The target is a LuxR C-terminal-related transcriptional regulator from Citrobacter, possibly one domain of it: MSGNESVTVMDSQRYPKVTLNVSISPWVADVLNKKEYMVLEFLLIGFNVKTISDIQRGNIKTISSRKMSIYRKLSIISDTTLYRDLLEQNAIVLSKLDI

The starting binder, an 86-residue minibinder: NRIDRIIKRLKKTFRKKIKEAEKIKEELEEEEEDEDEEEEDELEDLENDLLRIIMRTYKLYRAYGNKRLERLLDYLLKIYRKVFNQ

Computed backbone of the complex, before any changes:
């Protein structure tokens, strides 16, 4: 019981930061408009629609609509498959985070 | 140390771009013409550059857990919102 809670807290509270950088392939800019592209960049660093809206002080429904458009245009099935779906299409490339 | 140098660089670059964005906003208000798409595109690109600096600061904060990076992130967000999201 405790182990499951510890793992969950670790994942949600202090997930060991992946030292990866995500690069979006150039062709994605031909599929997404600039506003959608920026939302995708936020999604890839792990922000949800509410956080993106808070940062940009944008309408949450507008941000949500852009997310749905991104998912449709790039055939992303769900939040949990975001990275998998993008990697399979060569829409993103992972590299080491450069400090 | 290395984190201190990164913080200085991020802050310097952000301040330079934010001042450039403020100048363009002032110019757009003075012109009153809707047909200056080039200045509006330049402003959007600057806003996106500023957001990318914020994203990089966030990534570094998540990787290192450093309080100075957290404070930098809060500072950058405050300035960004003052200029773009009144």
């Amino acid at each position: 019981m405790s182990g499951n809670e510890s793992v969950t807290v670790m994942d949600s509270q202090r997930y060991p930061k992946v030292t990866l950088n995500v690069s979006i392939s150039p062709w994605v800019a031909d599929v997404l408009n600039k506003k959608e592209y920026m939302v995708l960049e936020f999604l890839l660093i792990g922000f949800n629609v509410k956080t993106i809206s808070d940062i940009q002080r944008g309408n949450i429904k507008t941000i949500s609509s852009r997310k749905m458009s991104i998912y449709r245009k790039l055939s992303i099935i769900s939040d949990t498959t975001l990275y998998r779906d993008l990697l399979e299409q060569n829409a993103i490339v992972l590299s080491k985070l450069d400090i | 140390n290395r984190i201190d140098r990164i913080i200085k660089r991020l802050k310097k670059t952000f301040r330079k771009k934010i001042k450039e964005a403020e100048k363009i906003k002032e110019e757009l208000e003075e012109e009153e013409e809707d047909e200056d798409e080039e200045e509006e595109d330049e402003l959007e690109d600057l806003e996106n550059d500023l957001l990318r600096i914020i994203m990089r600061t966030y990534k570094l904060y998540r990787a290192y857990g450093n309080k100075r990076l957290e404070r930098l992130l809060d500072y950058l967000l405050k300035i960004y919102r003052k200029v773009f999201n009144q």

The binder's second helix lies across the target's Met38, Phe42, Ile45 and Phe47, with charged Lys34 and Glu41 nearby. Its first helix meets target Ile99, and its third helix and tail reach target Asp54 through Arg57.

Nothing here has been made or tested; all structures and binding effects are predictions. Each mutant is compared with the baseline, the best design so far. Edited residues always belong to the binder.

## Mutant 1

Q: Asp41 has no steady contact, while Arg81 hydrogen-bonds to the target backbone at Asp54 and Ile55. Which way does predicted binding move with histidine in place of Asp41 and leucine in place of Arg81?

A: Sharply downward, with no reliable pose. Leucine's side chain cannot form hydrogen bonds, which may contribute.

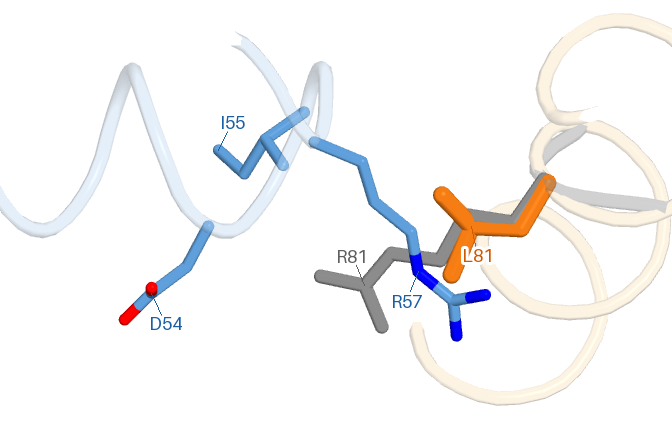
Leucine in place of Arg81, laid onto the baseline pose near target Asp54, Ile55 and Arg57, with the old side chain gray, the new orange and the target blue. Only one of the repeated predictions is pictured each time, with dashes for its possible hydrogen bonds; the description keeps to bonds found in a majority of the models.

## Mutant 2

Q: Leu51 rests on target Met38 and Phe42; Arg62 grazes target Tyr15. Would glycine in place of Leu51 and glutamate in place of Arg62 strengthen the modelled grip?

A: No, it weakens greatly, and the placement becomes uncertain. Glycine probably leaves a hydrophobic gap and loosens the helix.

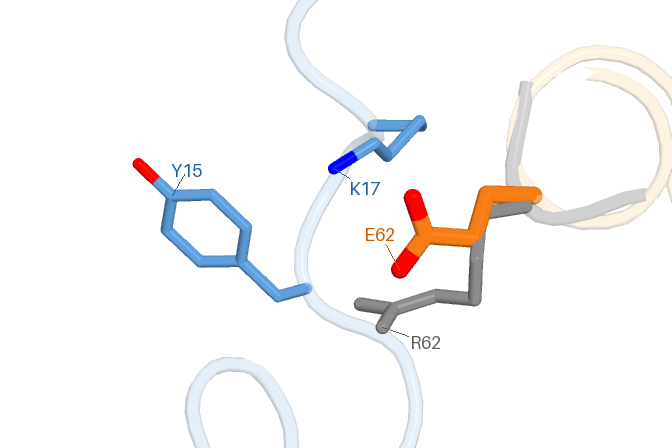
Glutamate in place of Arg62, overlaid on the baseline pose beside target Tyr15 and Lys17.

## Mutant 3

Q: Ile6 contacts target Ile99; Tyr80 brushes target Ile55 and Gln56. With phenylalanine in place of Ile6 and valine in place of Tyr80, is predicted binding increased, decreased or unchanged?

A: Greatly decreased. No dependable pose emerges, and the contacts do not show which edit is responsible.

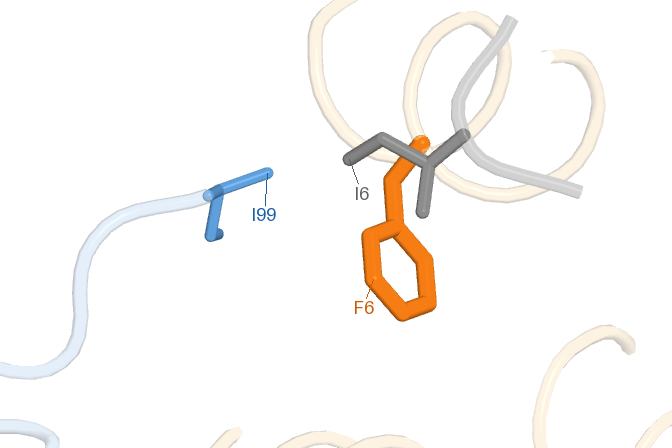
Phenylalanine in place of Ile6, with target Ile99.

## Mutant 4

Q: Asn48 lies against target Met38, and Arg81 bonds to the target backbone. Where does computed binding go with glycine in place of Asn48 and leucine in place of Arg81?

A: Far downward, without a settled pose. Both edits remove interface side-chain interactions, so either could matter.

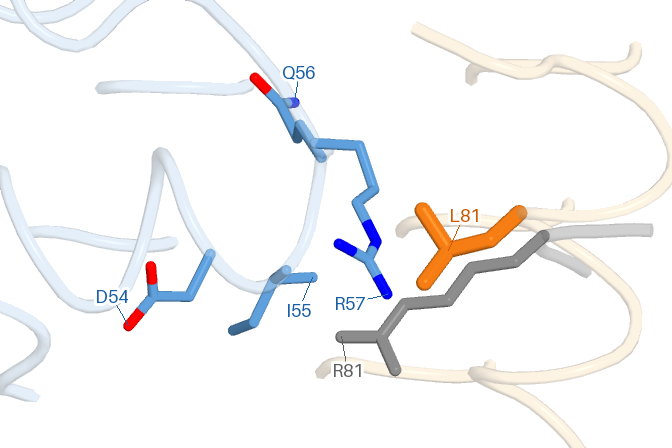
Leucine in place of Arg81, with target Asp54 through Arg57.

## Mutant 5

Q: Tyr58 leans on target Phe47; Arg81, besides its backbone bonds, sits near the like-charged target Arg57. Would histidine in place of Tyr58 and glutamine in place of Arg81 tighten the predicted grip?

A: No, it becomes much weaker, with no trustworthy pose. Any relief of repulsion is apparently outweighed, perhaps by poorer ring packing or shorter reach.

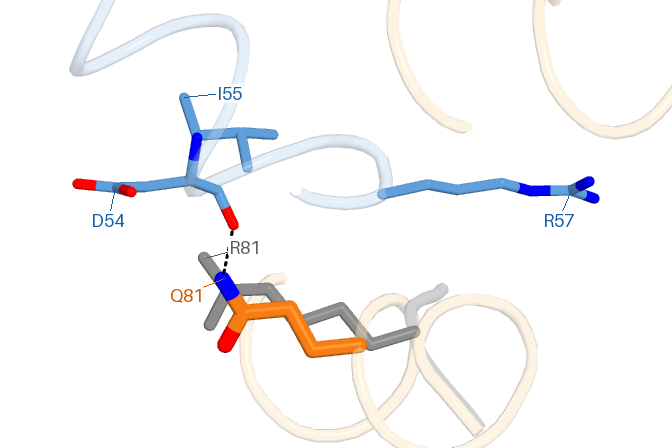
Glutamine in place of Arg81, with target Asp54, Ile55 and Arg57.

## Mutant 6

Q: Leu51 covers target Met38 and Phe42; Arg52 touches Met38 and forms a salt bridge with target Glu41. Classify the predicted effect on binding of methionine in place of Leu51 and asparagine in place of Arg52.

A: Strongly decreased, and the docking is unresolved. Short, neutral asparagine cannot keep the salt bridge, a plausible cause.

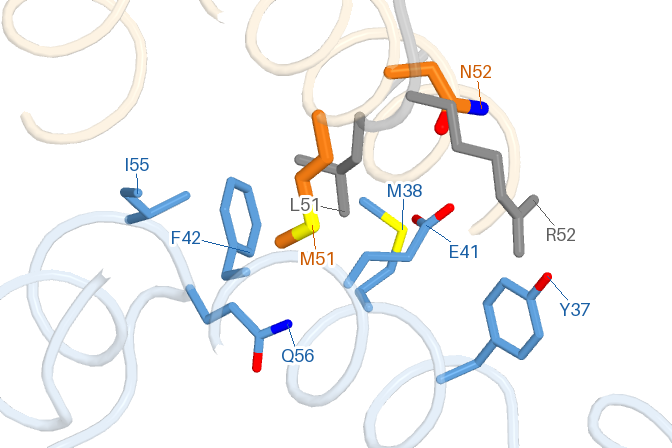
Methionine in place of Leu51 and asparagine in place of Arg52, near target Met38, Glu41 and Phe42.

## Mutant 7

Q: Glu44 touches target Lys34, Arg62 skims target Tyr15, and Asn85 hydrogen-bonds to target Gln56 and Arg57. Which way does modelled binding move with lysine in place of Glu44, phenylalanine in place of Arg62 and alanine in place of Asn85?

A: Steeply downward, leaving no convincing pose. Repulsion between the new lysine and target Lys34 is one possibility.

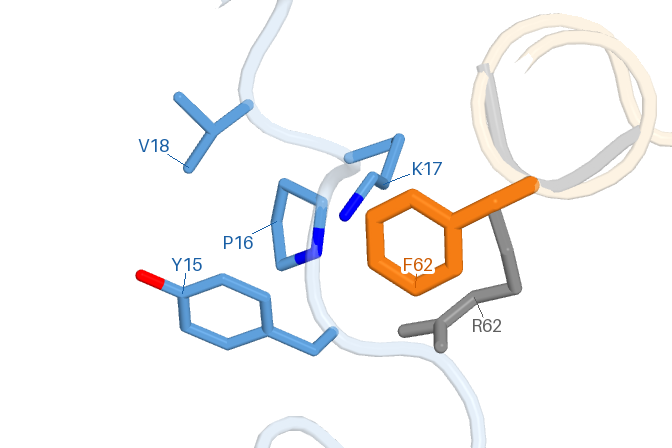
Phenylalanine in place of Arg62, overlaid on the baseline pose beside target Tyr15 through Val18.

## Mutant 8

Q: Arg2 contacts target Ile99; Glu35 has no steady partner. Would lysine in place of each strengthen the predicted grip?

A: Yes, and both edits enter the baseline. Lys2 keeps that contact and the binder's Lys35 stays unengaged. Elsewhere, binder Ala63 meets target Thr19, and binder Phe84 gains a backbone hydrogen bond to target Arg57. The benefit may be indirect.

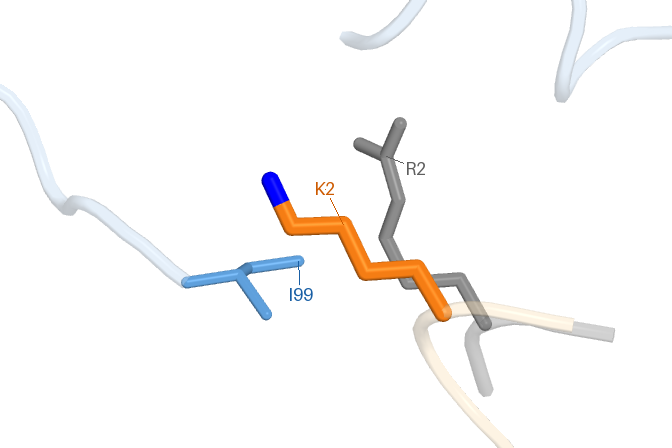
Lysine in place of Arg2, with target Ile99.

## Mutant 9

Q: Glu39 makes no lasting contact; Asn48 touches target Met38. With leucine in place of Glu39 and phenylalanine in place of Asn48, is computed binding increased, decreased or unchanged?

A: Increased, and both edits carry forward. Leu39 stays off the target, while Phe48 spans target Lys34, Lys35 and Met38. The ring likely helps by covering methionine and the nonpolar stems of the lysines.

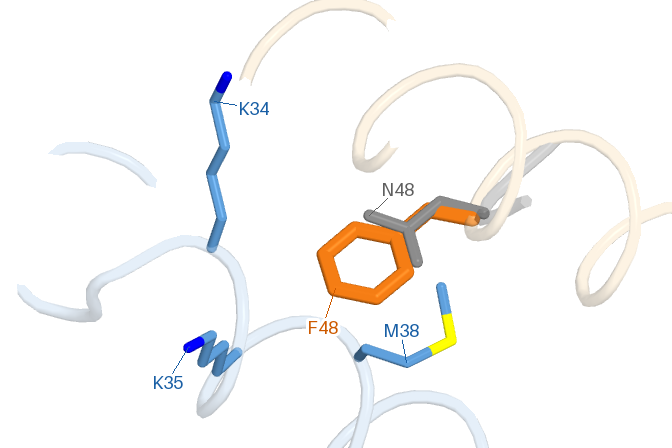
Phenylalanine in place of Asn48, with target Lys34, Lys35 and Met38.

## Mutant 10

Q: Tyr64 rests on target Ile99; Arg81 now hydrogen-bonds only to target Asp54. Where does predicted binding go with phenylalanine in place of Tyr64 and alanine in place of Arg81?

A: Downward. Phe64 keeps its contact but Ala81 has none, making the lost arginine the likelier cause.

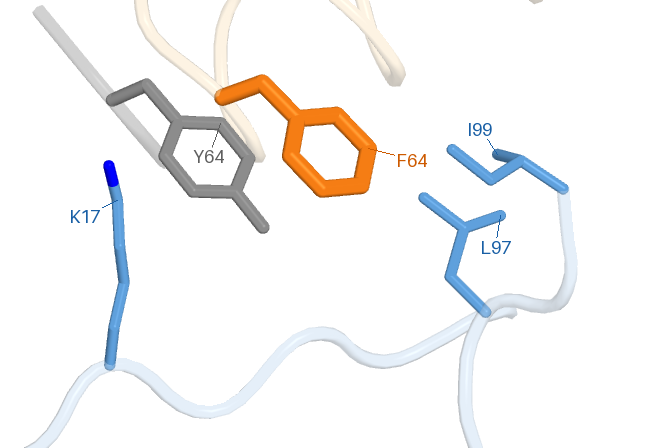
Phenylalanine in place of Tyr64, with target Lys17, Leu97 and Ile99.

## Mutant 11

Q: Asn1 has no steady partner, Ile6 contacts target Ile99, and Asn85 now bonds to the backbone of target Ile55 and touches Arg57. Would serine in place of Asn1 and Asn85, with alanine in place of Ile6, strengthen the modelled grip?

A: Yes, and all three join the baseline. Ser1 stays free, Ala6 only grazes Ile99, and Ser85 keeps just the Arg57 contact. Binder Arg56 regains a hydrogen bond to the backbone of target Asp98, so smaller side chains may let the binder settle better.

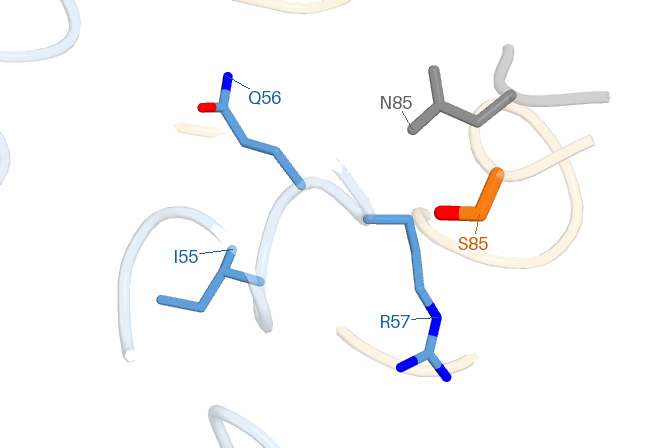
Serine in place of Asn85, with target Ile55, Gln56 and Arg57.

## Mutant 12

Q: Phe48 covers target Lys34, Lys35 and Met38; Leu77 brushes target Ile55. Classify the predicted effect on binding of isoleucine in place of Phe48 and tyrosine in place of Leu77.

A: Decreased. Tyr77 sits more fully on Ile55, but Ile48 misses Lys35, suggesting that the ring's breadth matters.

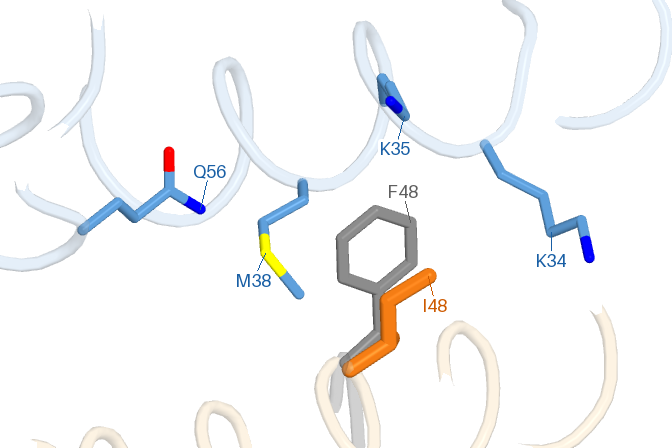
Isoleucine in place of Phe48, with target Lys34, Lys35 and Met38.

## Mutant 13

Q: Ala6 skims target Ile99; Arg52 lies along target Met38 and pairs with Glu41. Which way does computed binding move with aspartate in place of Ala6 and asparagine in place of Arg52?

A: Far downward, with no reliable pose. Asn52 again implicates the salt bridge, though a charge beside Ile99 could also hurt.

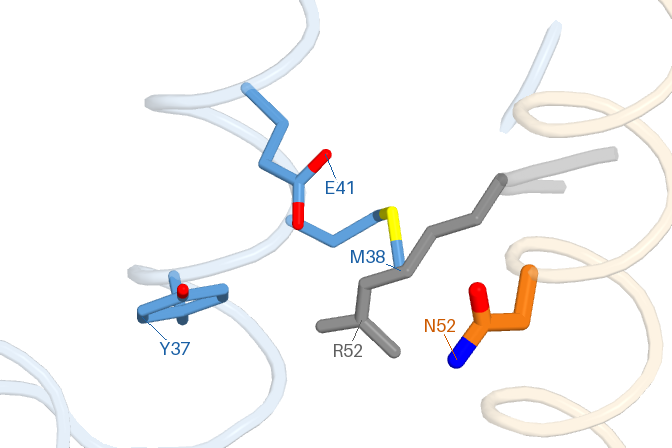
Asparagine in place of Arg52, with target Tyr37, Met38 and Glu41.

## Mutant 14

Q: Asp45 forms a salt bridge with target Lys34; Gly65, in a loop, has no steady contact. Would phenylalanine in place of Asp45 and alanine in place of Gly65 tighten the predicted grip?

A: No, it weakens greatly. Neither new residue engages the target. The lost charge pair may be responsible, or alanine may strain the loop.

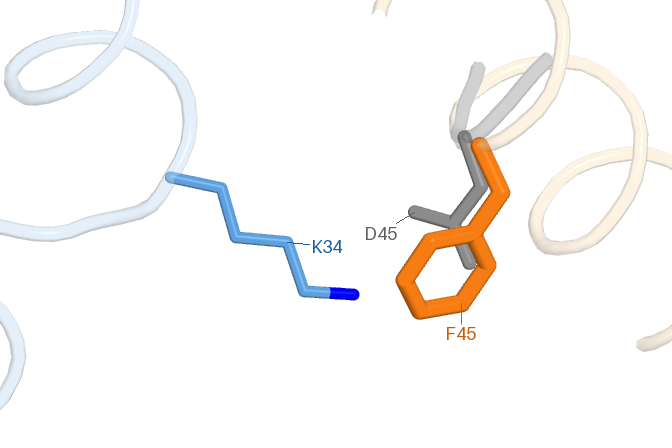
Phenylalanine in place of Asp45, with target Lys34.

## Mutant 15

Q: Met55 contacts target Met38, Glu41, Phe42 and Ile45. Lys59 bonds to target Asn21 and touches Ile45, and Tyr64 meets target Ile99. With valine in place of Met55, tyrosine in place of Lys59 and tryptophan in place of Tyr64, is modelled binding increased, decreased or unchanged?

A: Greatly decreased, and the pose shifts. Val55 reaches only Phe42, Tyr59 trades the hydrogen bond for contact with target Val22, and Trp64 moves to target Lys17. Several anchors change together, so none can be singled out.

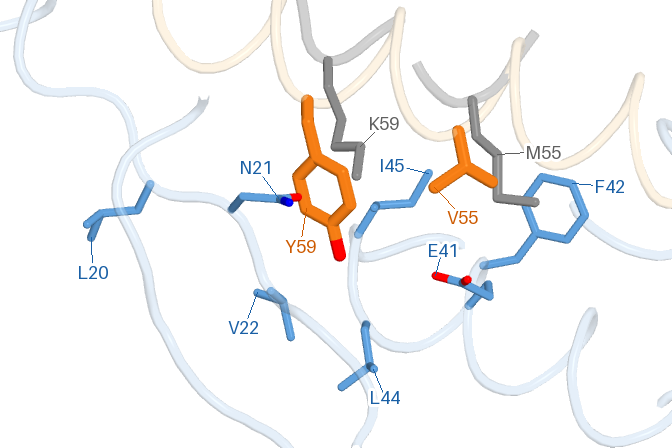
Valine in place of Met55 and tyrosine in place of Lys59, near target Asn21, Val22, Phe42 and Ile45.

## Mutant 16

Q: Phe48 spans target Lys34, Lys35 and Met38, Leu73 has no steady partner, and Arg81 bonds to target Asp54 beside Arg57. Where does predicted binding go with glutamine in place of Phe48, tyrosine in place of Leu73 and glutamate in place of Arg81?

A: Downward. Gln48 retains only Met38, Tyr73 grazes target Phe47 and Ile55, and Glu81 forms no salt bridge with Arg57. Lost coverage and the missing hydrogen bond probably outweigh new packing elsewhere.

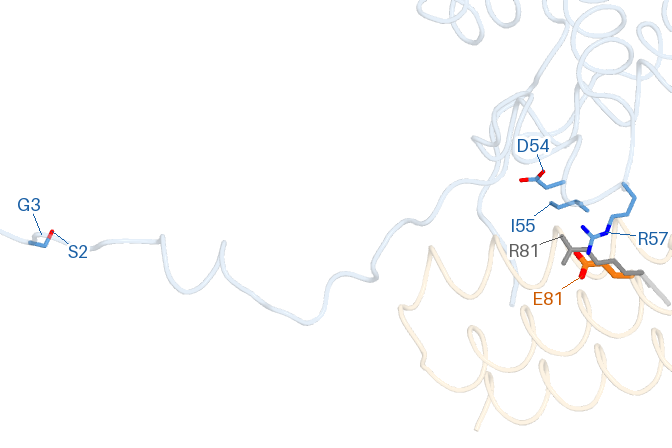
Glutamate in place of Arg81, with target Asp54, Ile55 and Arg57.

## Mutant 17

Q: Met55 sits amid target Met38, Glu41, Phe42 and Ile45, Tyr61 makes no lasting contact, and Arg81 bonds to target Asp54. Would leucine in place of all three strengthen the computed grip?

A: No, it is much weaker, and the pose moves. Leu55 misses Met38, Leu61 stays unengaged, and Leu81 rests on target Ile55. Binder Glu44 also loses a salt bridge to target Lys35. Branched leucine may fit less well than flexible methionine.

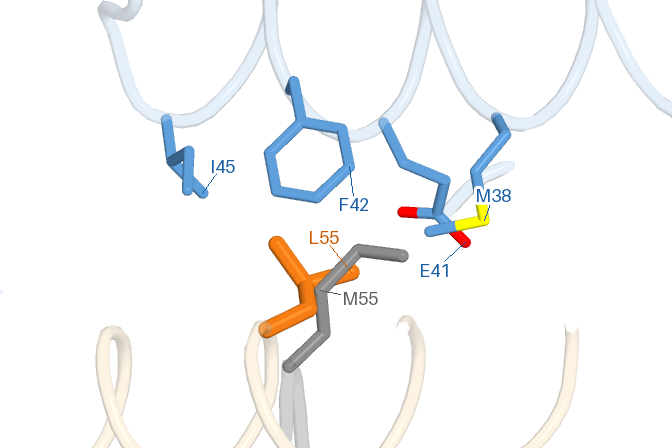
Leucine in place of Met55, with target Met38, Glu41, Phe42 and Ile45.

## Mutant 18

Q: Lys59 bonds to target Asn21 and touches Ile45; Leu77 brushes target Ile55. Classify the predicted effect on binding of glutamate in place of Lys59 and threonine in place of Leu77.

A: Decreased. Glu59 keeps Ile45, and Thr77 leaves the target. The likely cost is the bond to Asn21, since glutamate cannot serve as the donor.

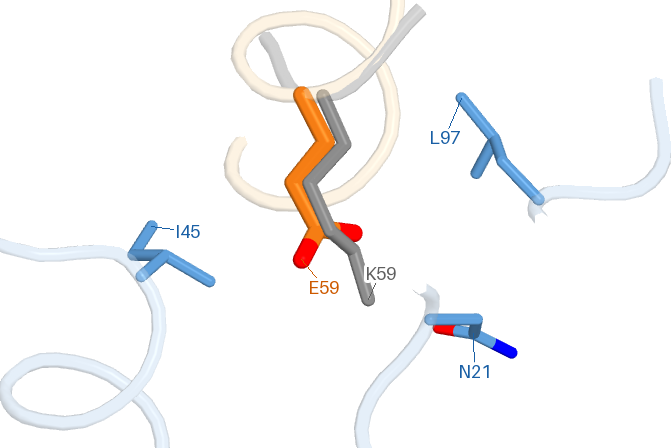
Glutamate in place of Lys59, with target Asn21, Ile45 and Leu97.

## Mutant 19

Q: Met55 nestles among target Met38, Glu41, Phe42 and Ile45; Leu73 has no steady contact. Which way does modelled binding move with phenylalanine in place of Met55 and isoleucine in place of Leu73?

A: Sharply downward. Ile73 stays unengaged and Phe55 misses Met38. Binder Arg62 gains a hydrogen bond to target Ile45, but binder Leu51 and Arg52 lose packing, suggesting that the rigid ring disturbs its neighbors.

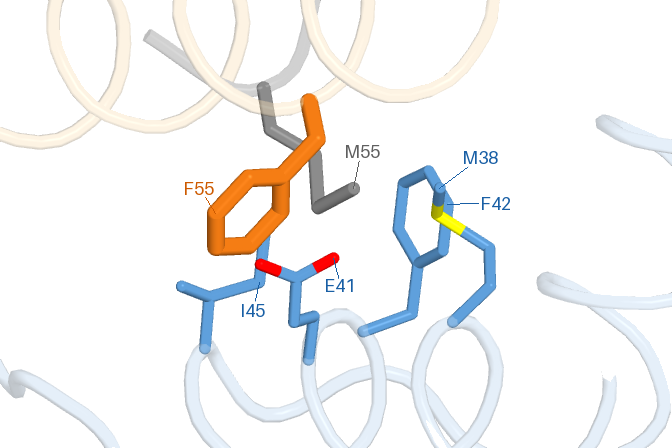
Phenylalanine in place of Met55, with target Met38, Glu41, Phe42 and Ile45.

## What the target wants

The best design is mutant 11, which also carries the edits of mutants 8 and 9. It has a confidently modelled interface and is predicted to bind far better than the start.

Its sequence: SKIDRAIKRLKKTFRKKIKEAEKIKEELEEEEEDKDEELEDELEDLEFDLLRIIMRTYKLYRAYGNKRLERLLDYLLKIYRKVFSQ

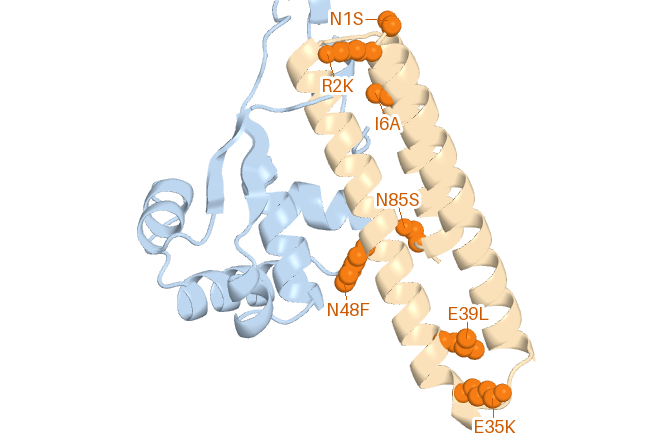
The final complex, with the target pale blue, the binder pale orange and side chains changed from the start as orange spheres.

Every mutant combines edits, so each preference is an inference. The predictions favor a hydrophobic face on the binder's second helix: a broad ring at 48 over target Lys34, Lys35 and Met38, leucine at 51, flexible methionine at 55, and tyrosine at 58 against target Phe47.

Around that face they favor acidic residues at binder positions 41, 44 and 45 for the target's lysines, Arg52 for target Glu41, and Lys59 for target Asn21. Binder Arg56 and Arg81 supply long donors to the target backbone at Asp98 and Asp54. Binder Lys2, Leu60 and Tyr64 surround target Ile99, and small residues are accommodated at 6 and 85.

The predictions discourage breaking the charge pairs, shrinking binder positions 48 or 51, putting branched or aromatic side chains at 55, and replacing Arg81, even though it sits beside a like charge.